Designing a nanobody against an antibiotic biosynthesis monooxygenase

The starting design is a 122-residue nanobody that sits against a helical stretch and the adjoining loop of its target, an antibiotic biosynthesis monooxygenase from the Terrabacteria group.

Target: MVIEIAVITIVPGQEKDFEVAFEKARAYLAASPGCLSYQLTRCIEHPTRYVLRNEWATLADHTEVFRGSDAYQAYRDLVYPYYGAPPDVLHYHDVG

Starting nanobody: QVQLQESGGGLVQAGGSLRLSCAKSGRTSKKYDMGWFRQAPGKEREFVAAIYGKRGTINYADSVKGRFTILRDKGMNTAYLQMNSLEPEDTAVYYCAATQYMTTAIDEYEFWGQGTQVTVSS

Predicted starting complex, target first:
């Protein structure tokens, strides 16, 4: 199991619209093989900053299977319009 | 399969301008966004600019902000790099590249053009 942390910066003023779009987009994560959980959070100190925390059974389930899928294409069409910059995406092992 | 072809490179004096073009062709079910990288003599290839998604989110390397402008046609099959106020340090081979992801990481760009030389003389 690996944890994906995506730090997302949203175009100022579009935060609510992004959250609505993500409600639709999450279905593609939920249906993706190996996606174990997903959580979108909004930074209190910097309201245009979000963290998407996803859990994947393996790294390849995210980086190859999901990212190589038609579902990913649909997902990106829903959320990319709201991104003000490329997200910072890294993967982590749980160390307890 | 995606193919990329750059054009518009050449020799220009410092302070001058050039416009590079990159044509994307080939068939794929995946959506690819286009960007530009460059490689100066003796240096590693580095990110310059990219335009992402239908909305056209743009990112520039700090070294080119305010001088370079990335543009894209409506069909999203041609990207341009308008380079103004060129400096000798901009001398490099410029590469067009394509990616499915909103990223600046070179290893996440799947398809590459052959490159076009830009030489800025002092």
């Amino acid at each position: 199991m690996v944890i994906e942390i995506a730090v997302i910066t949203i175009v100022p003023g579009q935060e609510k619209d992004f959250e609505v779009a993500f409600e639709k987009a999450r279905a593609y994560l939920a249906a993706s093989p190996g996606c174990l959980s997903y959580q979108l959070t909004r930074c209190i100190e910097h309201p245009t900053r979000y963290v998407l925390r996803n859990e994947w059974a393996t790294l390849a389930d995210h980086t190859e299977v999901f990212r190589g899928s038609d579902a990913y294409q649909a997902y990106r069409d829903l959320v990319y319009p709201y991104y003000g910059a490329p997200p910072d995406v890294l993967h982590y092992h749980d160390v307890g | 399969q995606v193919q990329l072809q750059e054009s518009g490179g050449g020799l220009v004096q410092a302070g001058g301008s050039l416009r590079l073009s990159c044509a994307k062709s080939g068939r794929t079910s995946k959506k690819y966004d286009m960007g530009w990288f460059r490689q100066a003599p003796g240096k590693e290839r580095e990110f310059v600019a990219a335009i992402y998604g239908k909305r056209g989110t743009i990112n520039y390397a700090d070294s080119v902000k305010g001088r370079f402008t990335i543009l894209r046609d409506k069909g999203m099959n041609t990207a341009y790099l308008q380079m103004n106020s060129l400096e000798p340090e901009d001398t490099a081979v410029y590469y067009c590249a394509a990616t499915q992801y909103m990223t600046t990481a070179i290893d996440e760009y799947e398809f590459w053009g052959q490159g076009t030389q830009v030489t800025v003389s002092s």

Residues are numbered sequentially along each chain, without an antibody numbering scheme. From CDR1, Lys31 and Asp33 form salt bridges with the target's Asp77 and Arg76, respectively. CDR2 lies along the target's Pro81, Tyr83 and Pro86. In CDR3, Tyr101 rests on the target's Arg67 and Tyr72, Met102 nestles among its Tyr80, Tyr83, Pro86 and Pro87, and Glu108 pairs with its Arg67.

All structures here are computed, and effects on binding are read from those models rather than measured. Each design is compared with its parent, the best design up to that point.

The first design, Q100T+Y101F, is predicted to impair binding. In CDR3, the shorter threonine gives up glutamine's hydrogen bond to the target's Gln73, although its backbone now bonds to Tyr72 as well as Arg76. Phe101 covers the same target residues as tyrosine did, while the binder's Lys31 loses a backbone bond to Gln73. Weaker engagement of Gln73 may be the cost, but the two substitutions cannot be separated. Neither is kept.

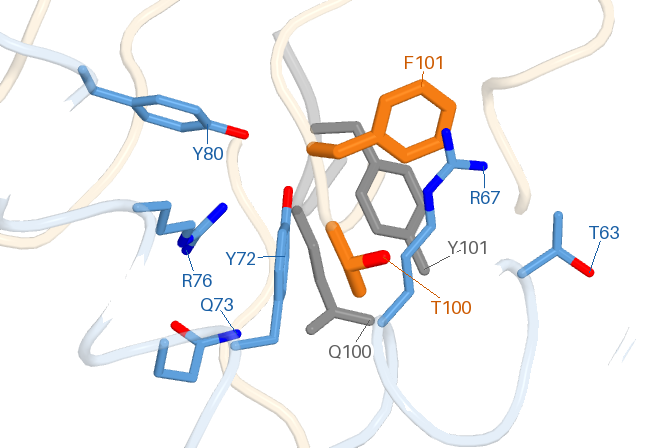
Q100T+Y101F near the target's Arg67, Tyr72, Gln73 and Arg76, with old side chains gray, new ones orange and target residues blue. Only one of the repeated predictions is pictured each time, with dashes for its possible hydrogen bonds; the description keeps to bonds found in a majority of the models.

With R55I+T57S in CDR2, predicted binding is greatly impaired. In the parent, Arg55 lies against the target's Pro81 and hydrogen-bonds to its backbone, while Thr57 bonds to the backbone of the target's Tyr83. Isoleucine has no side-chain hydrogen-bond donor, and serine keeps threonine's hydroxyl but lacks its methyl. The variant cannot be placed reliably, so it is unclear which change matters.

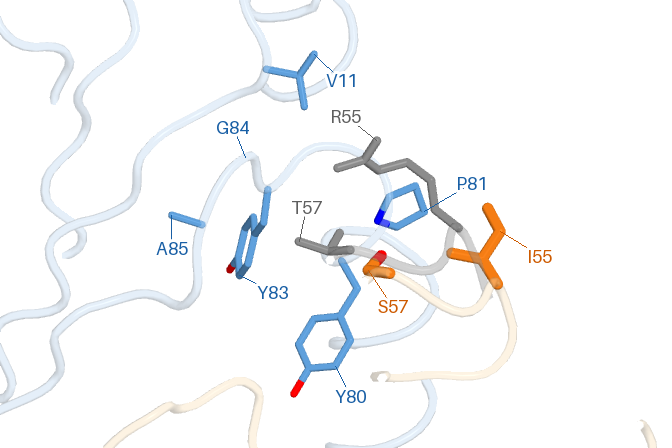
R55I+T57S beside the target's Pro81, Tyr83 and Gly84.

T57L on its own is predicted to impair binding. Leucine touches the target's Gly84 and Ala85, but it cannot make threonine's hydrogen bond to the Tyr83 backbone. Nonpolar contact seems a poor exchange beside a loop that offers polar backbone groups. The starting design remains the parent.

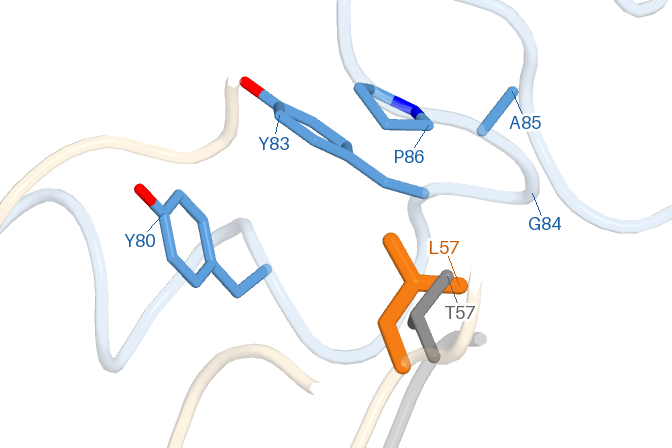
T57L next to the target's Tyr83, Gly84 and Ala85.

Q100T+Y101F+A105R is predicted to improve binding. Ala105 had no consistent contact, whereas the long arginine reaches a target strand and hydrogen-bonds to the backbone of Val89. The Thr100 backbone bonds to the target's Tyr72, Arg76 and Tyr80, and Phe101 stays on its Arg67. Since the other two substitutions were unfavorable as a pair, A105R makes the difference, plausibly by extending the interface. All three pass into the new parent.

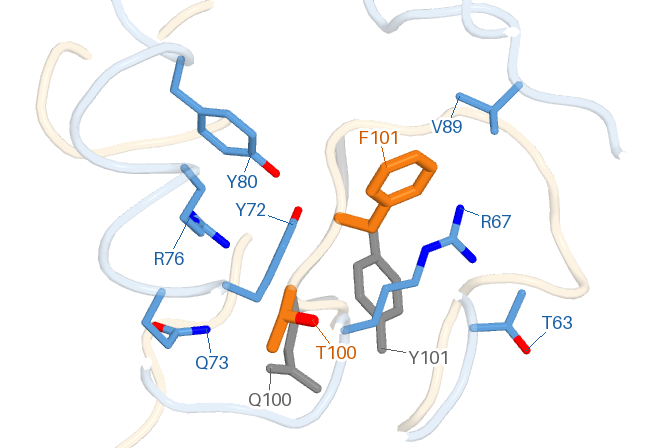
The Q100T+Y101F portion of the design, with the target's Arg67, Tyr72, Arg76, Tyr80 and Val89.

Introducing M102D impairs predicted binding. Aspartate gains a salt bridge to the target's Arg76, but methionine's contact with Pro86 and the backbone hydrogen bond to Tyr80 both disappear. Over in CDR1, Lys31 loses its bonds to the target's Gln73 and Asp77. In this setting the new charge pair apparently does not cover those losses, and Met102 stays.

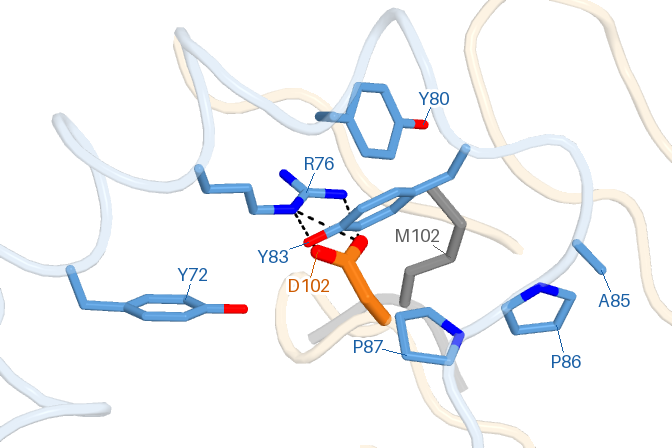
M102D among the target's Arg76, Tyr80, Tyr83, Pro86 and Pro87.

D33A is predicted to impair binding severely. The parent's Asp33, in CDR1, both pairs with the target's Arg76 and hydrogen-bonds to its Tyr80. Alanine's methyl group can do neither, and the model finds no convincing binding position. This lone substitution suggests that the carboxylate is a main anchor, and the parent retains it.

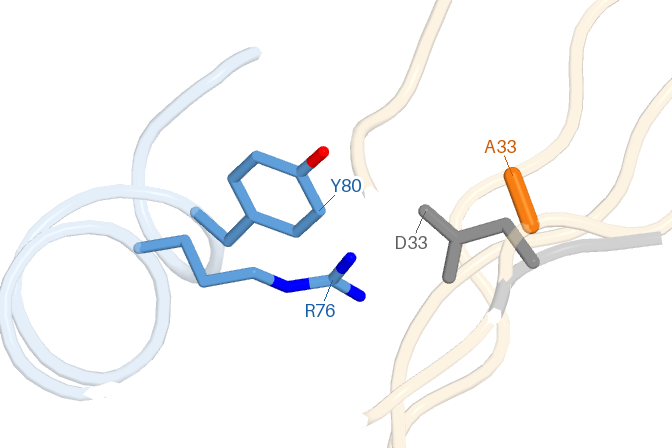
D33A laid onto the parent's pose, by the target's Arg76 and Tyr80.

A large impairment is predicted for M102S. Methionine's long, flexible side chain fits against the target's Tyr80, Tyr83, Pro86 and Pro87, and with serine there is no dependable model of the complex. Serine probably offers too little to cover those rings, and it lacks the charge that lets aspartate pair with the target's Arg76. The substitution is dropped.

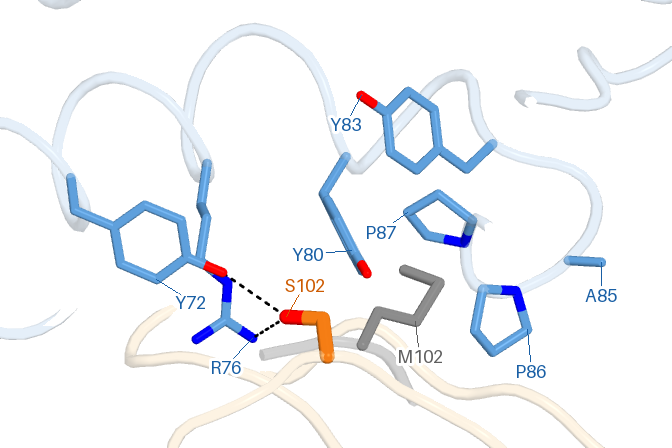
M102S facing the target's Tyr80, Tyr83, Pro86 and Pro87.

E108K sharply impairs predicted binding. Glu108 in CDR3 forms a salt bridge with the target's Arg67, and lysine replaces that negative partner with another positive charge. No reliable pose emerges. Lost attraction, perhaps compounded by repulsion, is the likely reason, and the parent keeps its glutamate.

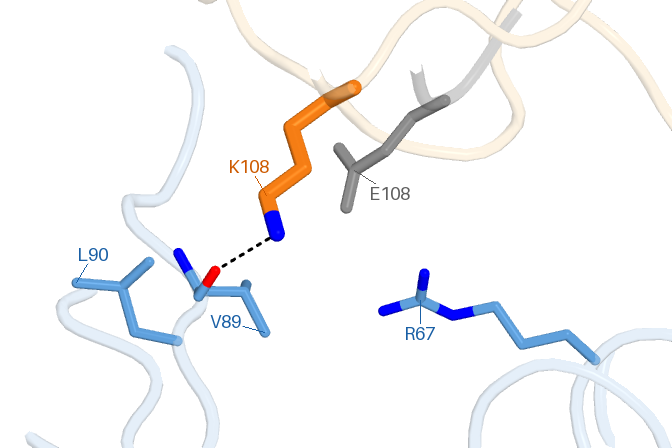
E108K with the target's Arg67, Val89 and Leu90.

The combination M102D+T104Y is predicted to improve binding. Asp102 again pairs with the target's Arg76 and touches Tyr83, while Tyr104 takes over threonine's place against the target's Pro86. The binder's Tyr52 gains contact with the target's Tyr80 and Tyr83. Because M102D alone was unfavorable, T104Y is what turns the result around. Aromatic rings stack well on proline, so tyrosine may restore coverage that methionine had provided. Both substitutions join the parent.

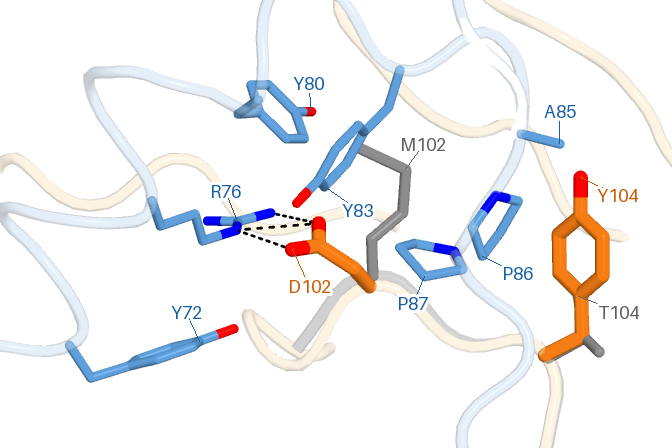
M102D+T104Y around the target's Arg76, Tyr83 and Pro86.

For K30R+Y104L, the prediction is strongly impaired binding. Arg30 in CDR1 touches the target's Gln73 as lysine did, and Leu104 still meets its Pro86, so the contacts do little to explain the drop. Leucine may be a poorer partner for proline than a flat ring, but the arginine could also be responsible. The parent is unchanged.

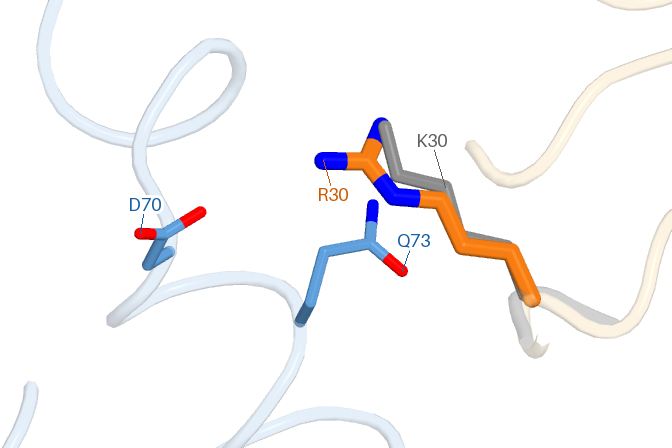
The K30R substitution near the target's Asp70 and Gln73.

F101D is expected to impair binding greatly. The phenylalanine ring lies against the target's Arg67 and Tyr72, whereas aspartate makes no lasting contact and the nanobody adopts a different pose. An acid might look attractive near arginine, but this spot appears to need the broad face that tyrosine and phenylalanine share. Phe101 remains.

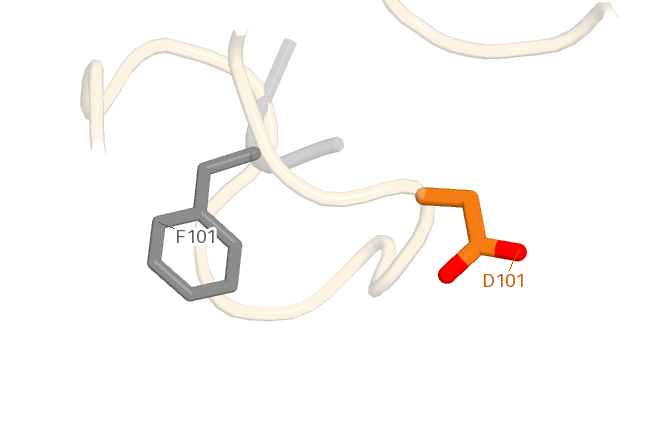
F101D with the old binder laid onto the new pose, where no target residue is close enough to draw.

Y52L+T100E+T103Y brings a large predicted impairment of binding. In the parent, Tyr52 spans the target's Tyr80, Tyr83, Ala85 and Pro86, Thr100 hydrogen-bonds to its Tyr72, Gln73 and Arg76, and Thr103 only grazes its Pro86. The variant removes a well-placed ring and adds charge and bulk to CDR3. With no trustworthy pose, the damage cannot be assigned to any one change, and none is kept.

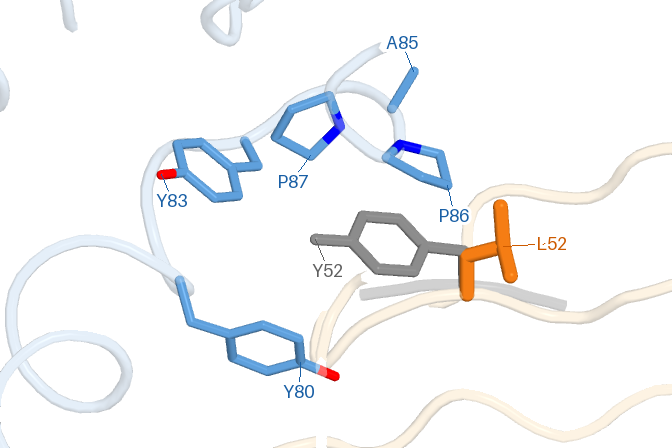
The Y52L substitution laid onto the parent's pose, against the target's Tyr80, Tyr83, Ala85 and Pro86.

R55S is predicted to improve binding. In this parent, Arg55 no longer has its original bond to the target's Pro81 and simply leans on Val11. Serine just brushes the target's Val11, Tyr83 and Gly84, so new contacts do not explain the gain. Shedding a long, charged side chain with no polar partner may let CDR2 settle more easily. Ser55 is carried forward.

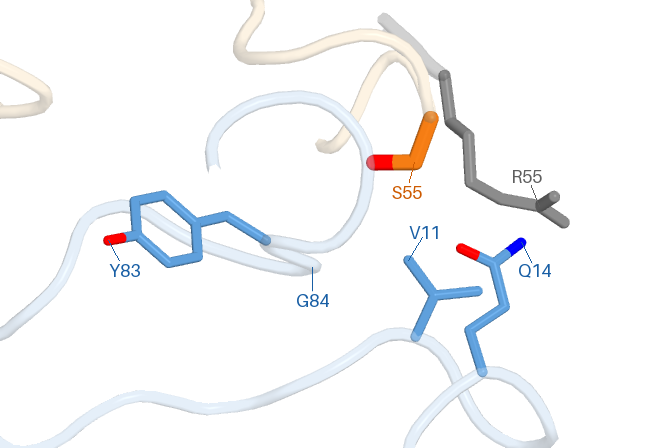
R55S near the target's Val11, Tyr83 and Gly84.

With K30R+T57I+D102M, modelled binding is heavily impaired. Met102 recovers its old contacts with the target's tyrosines and prolines but gives up the salt bridge to Arg76. Ile57 trades a hydrogen bond to the target's Gly84 backbone for contact with Tyr80, and Arg30 sits by the target's Gly68 instead of Gln73. The pose shifts, and the binder's Asp33 loses hold of Tyr80. The lost polar contacts may be to blame, though no substitution is isolated. The parent stands.

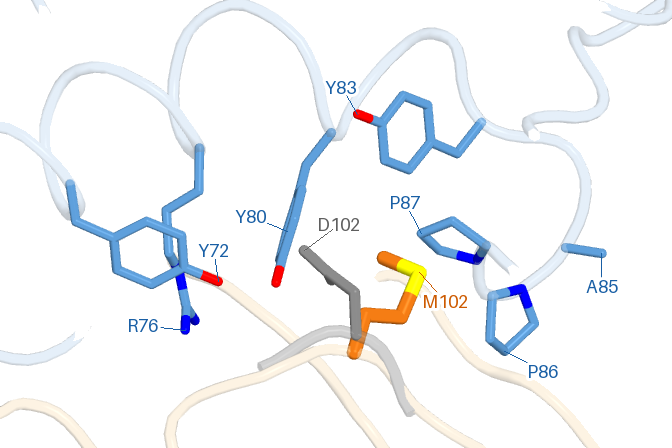
The D102M substitution among the target's Arg76, Tyr80, Tyr83, Pro86 and Pro87.

Y52K+R105F is predicted to impair binding substantially and yields no credible pose. Lysine puts a flexible, charged chain where Tyr52 covered a largely nonpolar target patch. Phenylalanine replaces Arg105, which by now only skims the target's Val89 and Leu90. Losing Tyr52 looks the likelier cause, but either could contribute, and both are discarded.

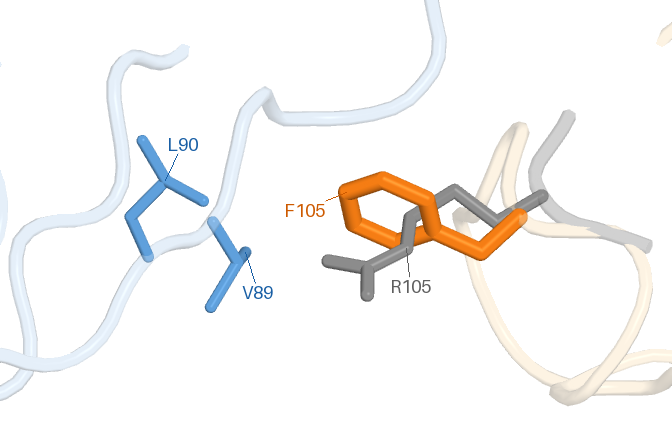
The R105F substitution laid onto the parent's pose, beside the target's Val89 and Leu90.

Y52I+F101A+D102L also greatly impairs predicted binding. It removes the rings that cover the target's Tyr80-to-Pro86 patch and its Arg67 and Tyr72, along with Asp102's salt bridge to Arg76. The nanobody can no longer be positioned with any certainty. Aliphatic side chains evidently do not replace this set of interactions, though the individual costs are unknown.

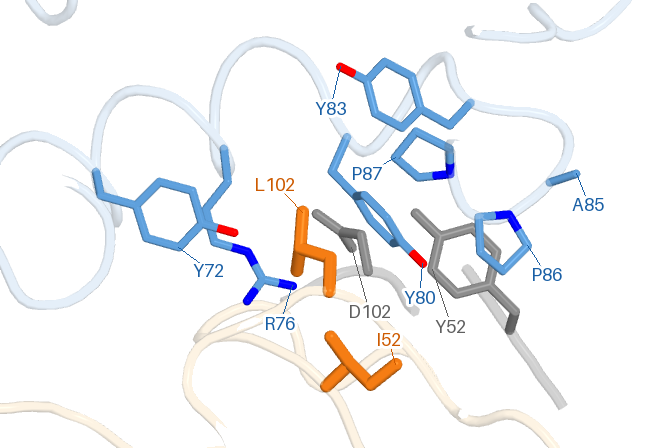
The D102L and Y52I substitutions by the target's Arg76, Tyr80, Tyr83 and Pro86.

The best design overall is therefore the one made by R55S, which carries R55S+Q100T+Y101F+M102D+T104Y+A105R relative to the start. Its interface is modelled with confidence, and it is predicted to bind far better than the starting nanobody.

Final nanobody: QVQLQESGGGLVQAGGSLRLSCAKSGRTSKKYDMGWFRQAPGKEREFVAAIYGKSGTINYADSVKGRFTILRDKGMNTAYLQMNSLEPEDTAVYYCAATTFDTYRIDEYEFWGQGTQVTVSS

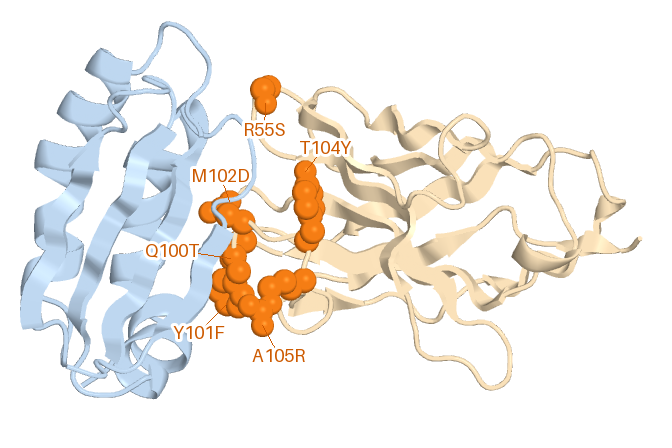
The final complex, with the target pale blue, the binder pale orange and side chains that differ from the start as orange spheres.

The predictions favor a binder that meets this target's arginines with acids and its rings with aromatic side chains. The clearest anchors are the binder's Asp33, facing Arg76 and Tyr80, and its Glu108, facing Arg67. An aromatic at binder position 101 covers the target's Arg67 and Tyr72, with Thr100 hydrogen-bonding along the same helix. Tyr52 covers the target's Tyr80, Tyr83 and Pro86, although its replacements were only tried alongside other changes.

Binder positions 102 and 104 are best chosen together: aspartate pairs with the target's Arg76, but is favored over methionine only with Tyr104 against Pro86. At the edges, the models favor threonine at 57 for bonding to the target's loop backbone, serine over an unpaired arginine at 55, and arginine over alanine at 105, though its contact ends up light. They argue against removing or reversing the anchoring acids, swapping the rings for small or charged residues, putting serine at 102, or placing a purely nonpolar side chain at 57.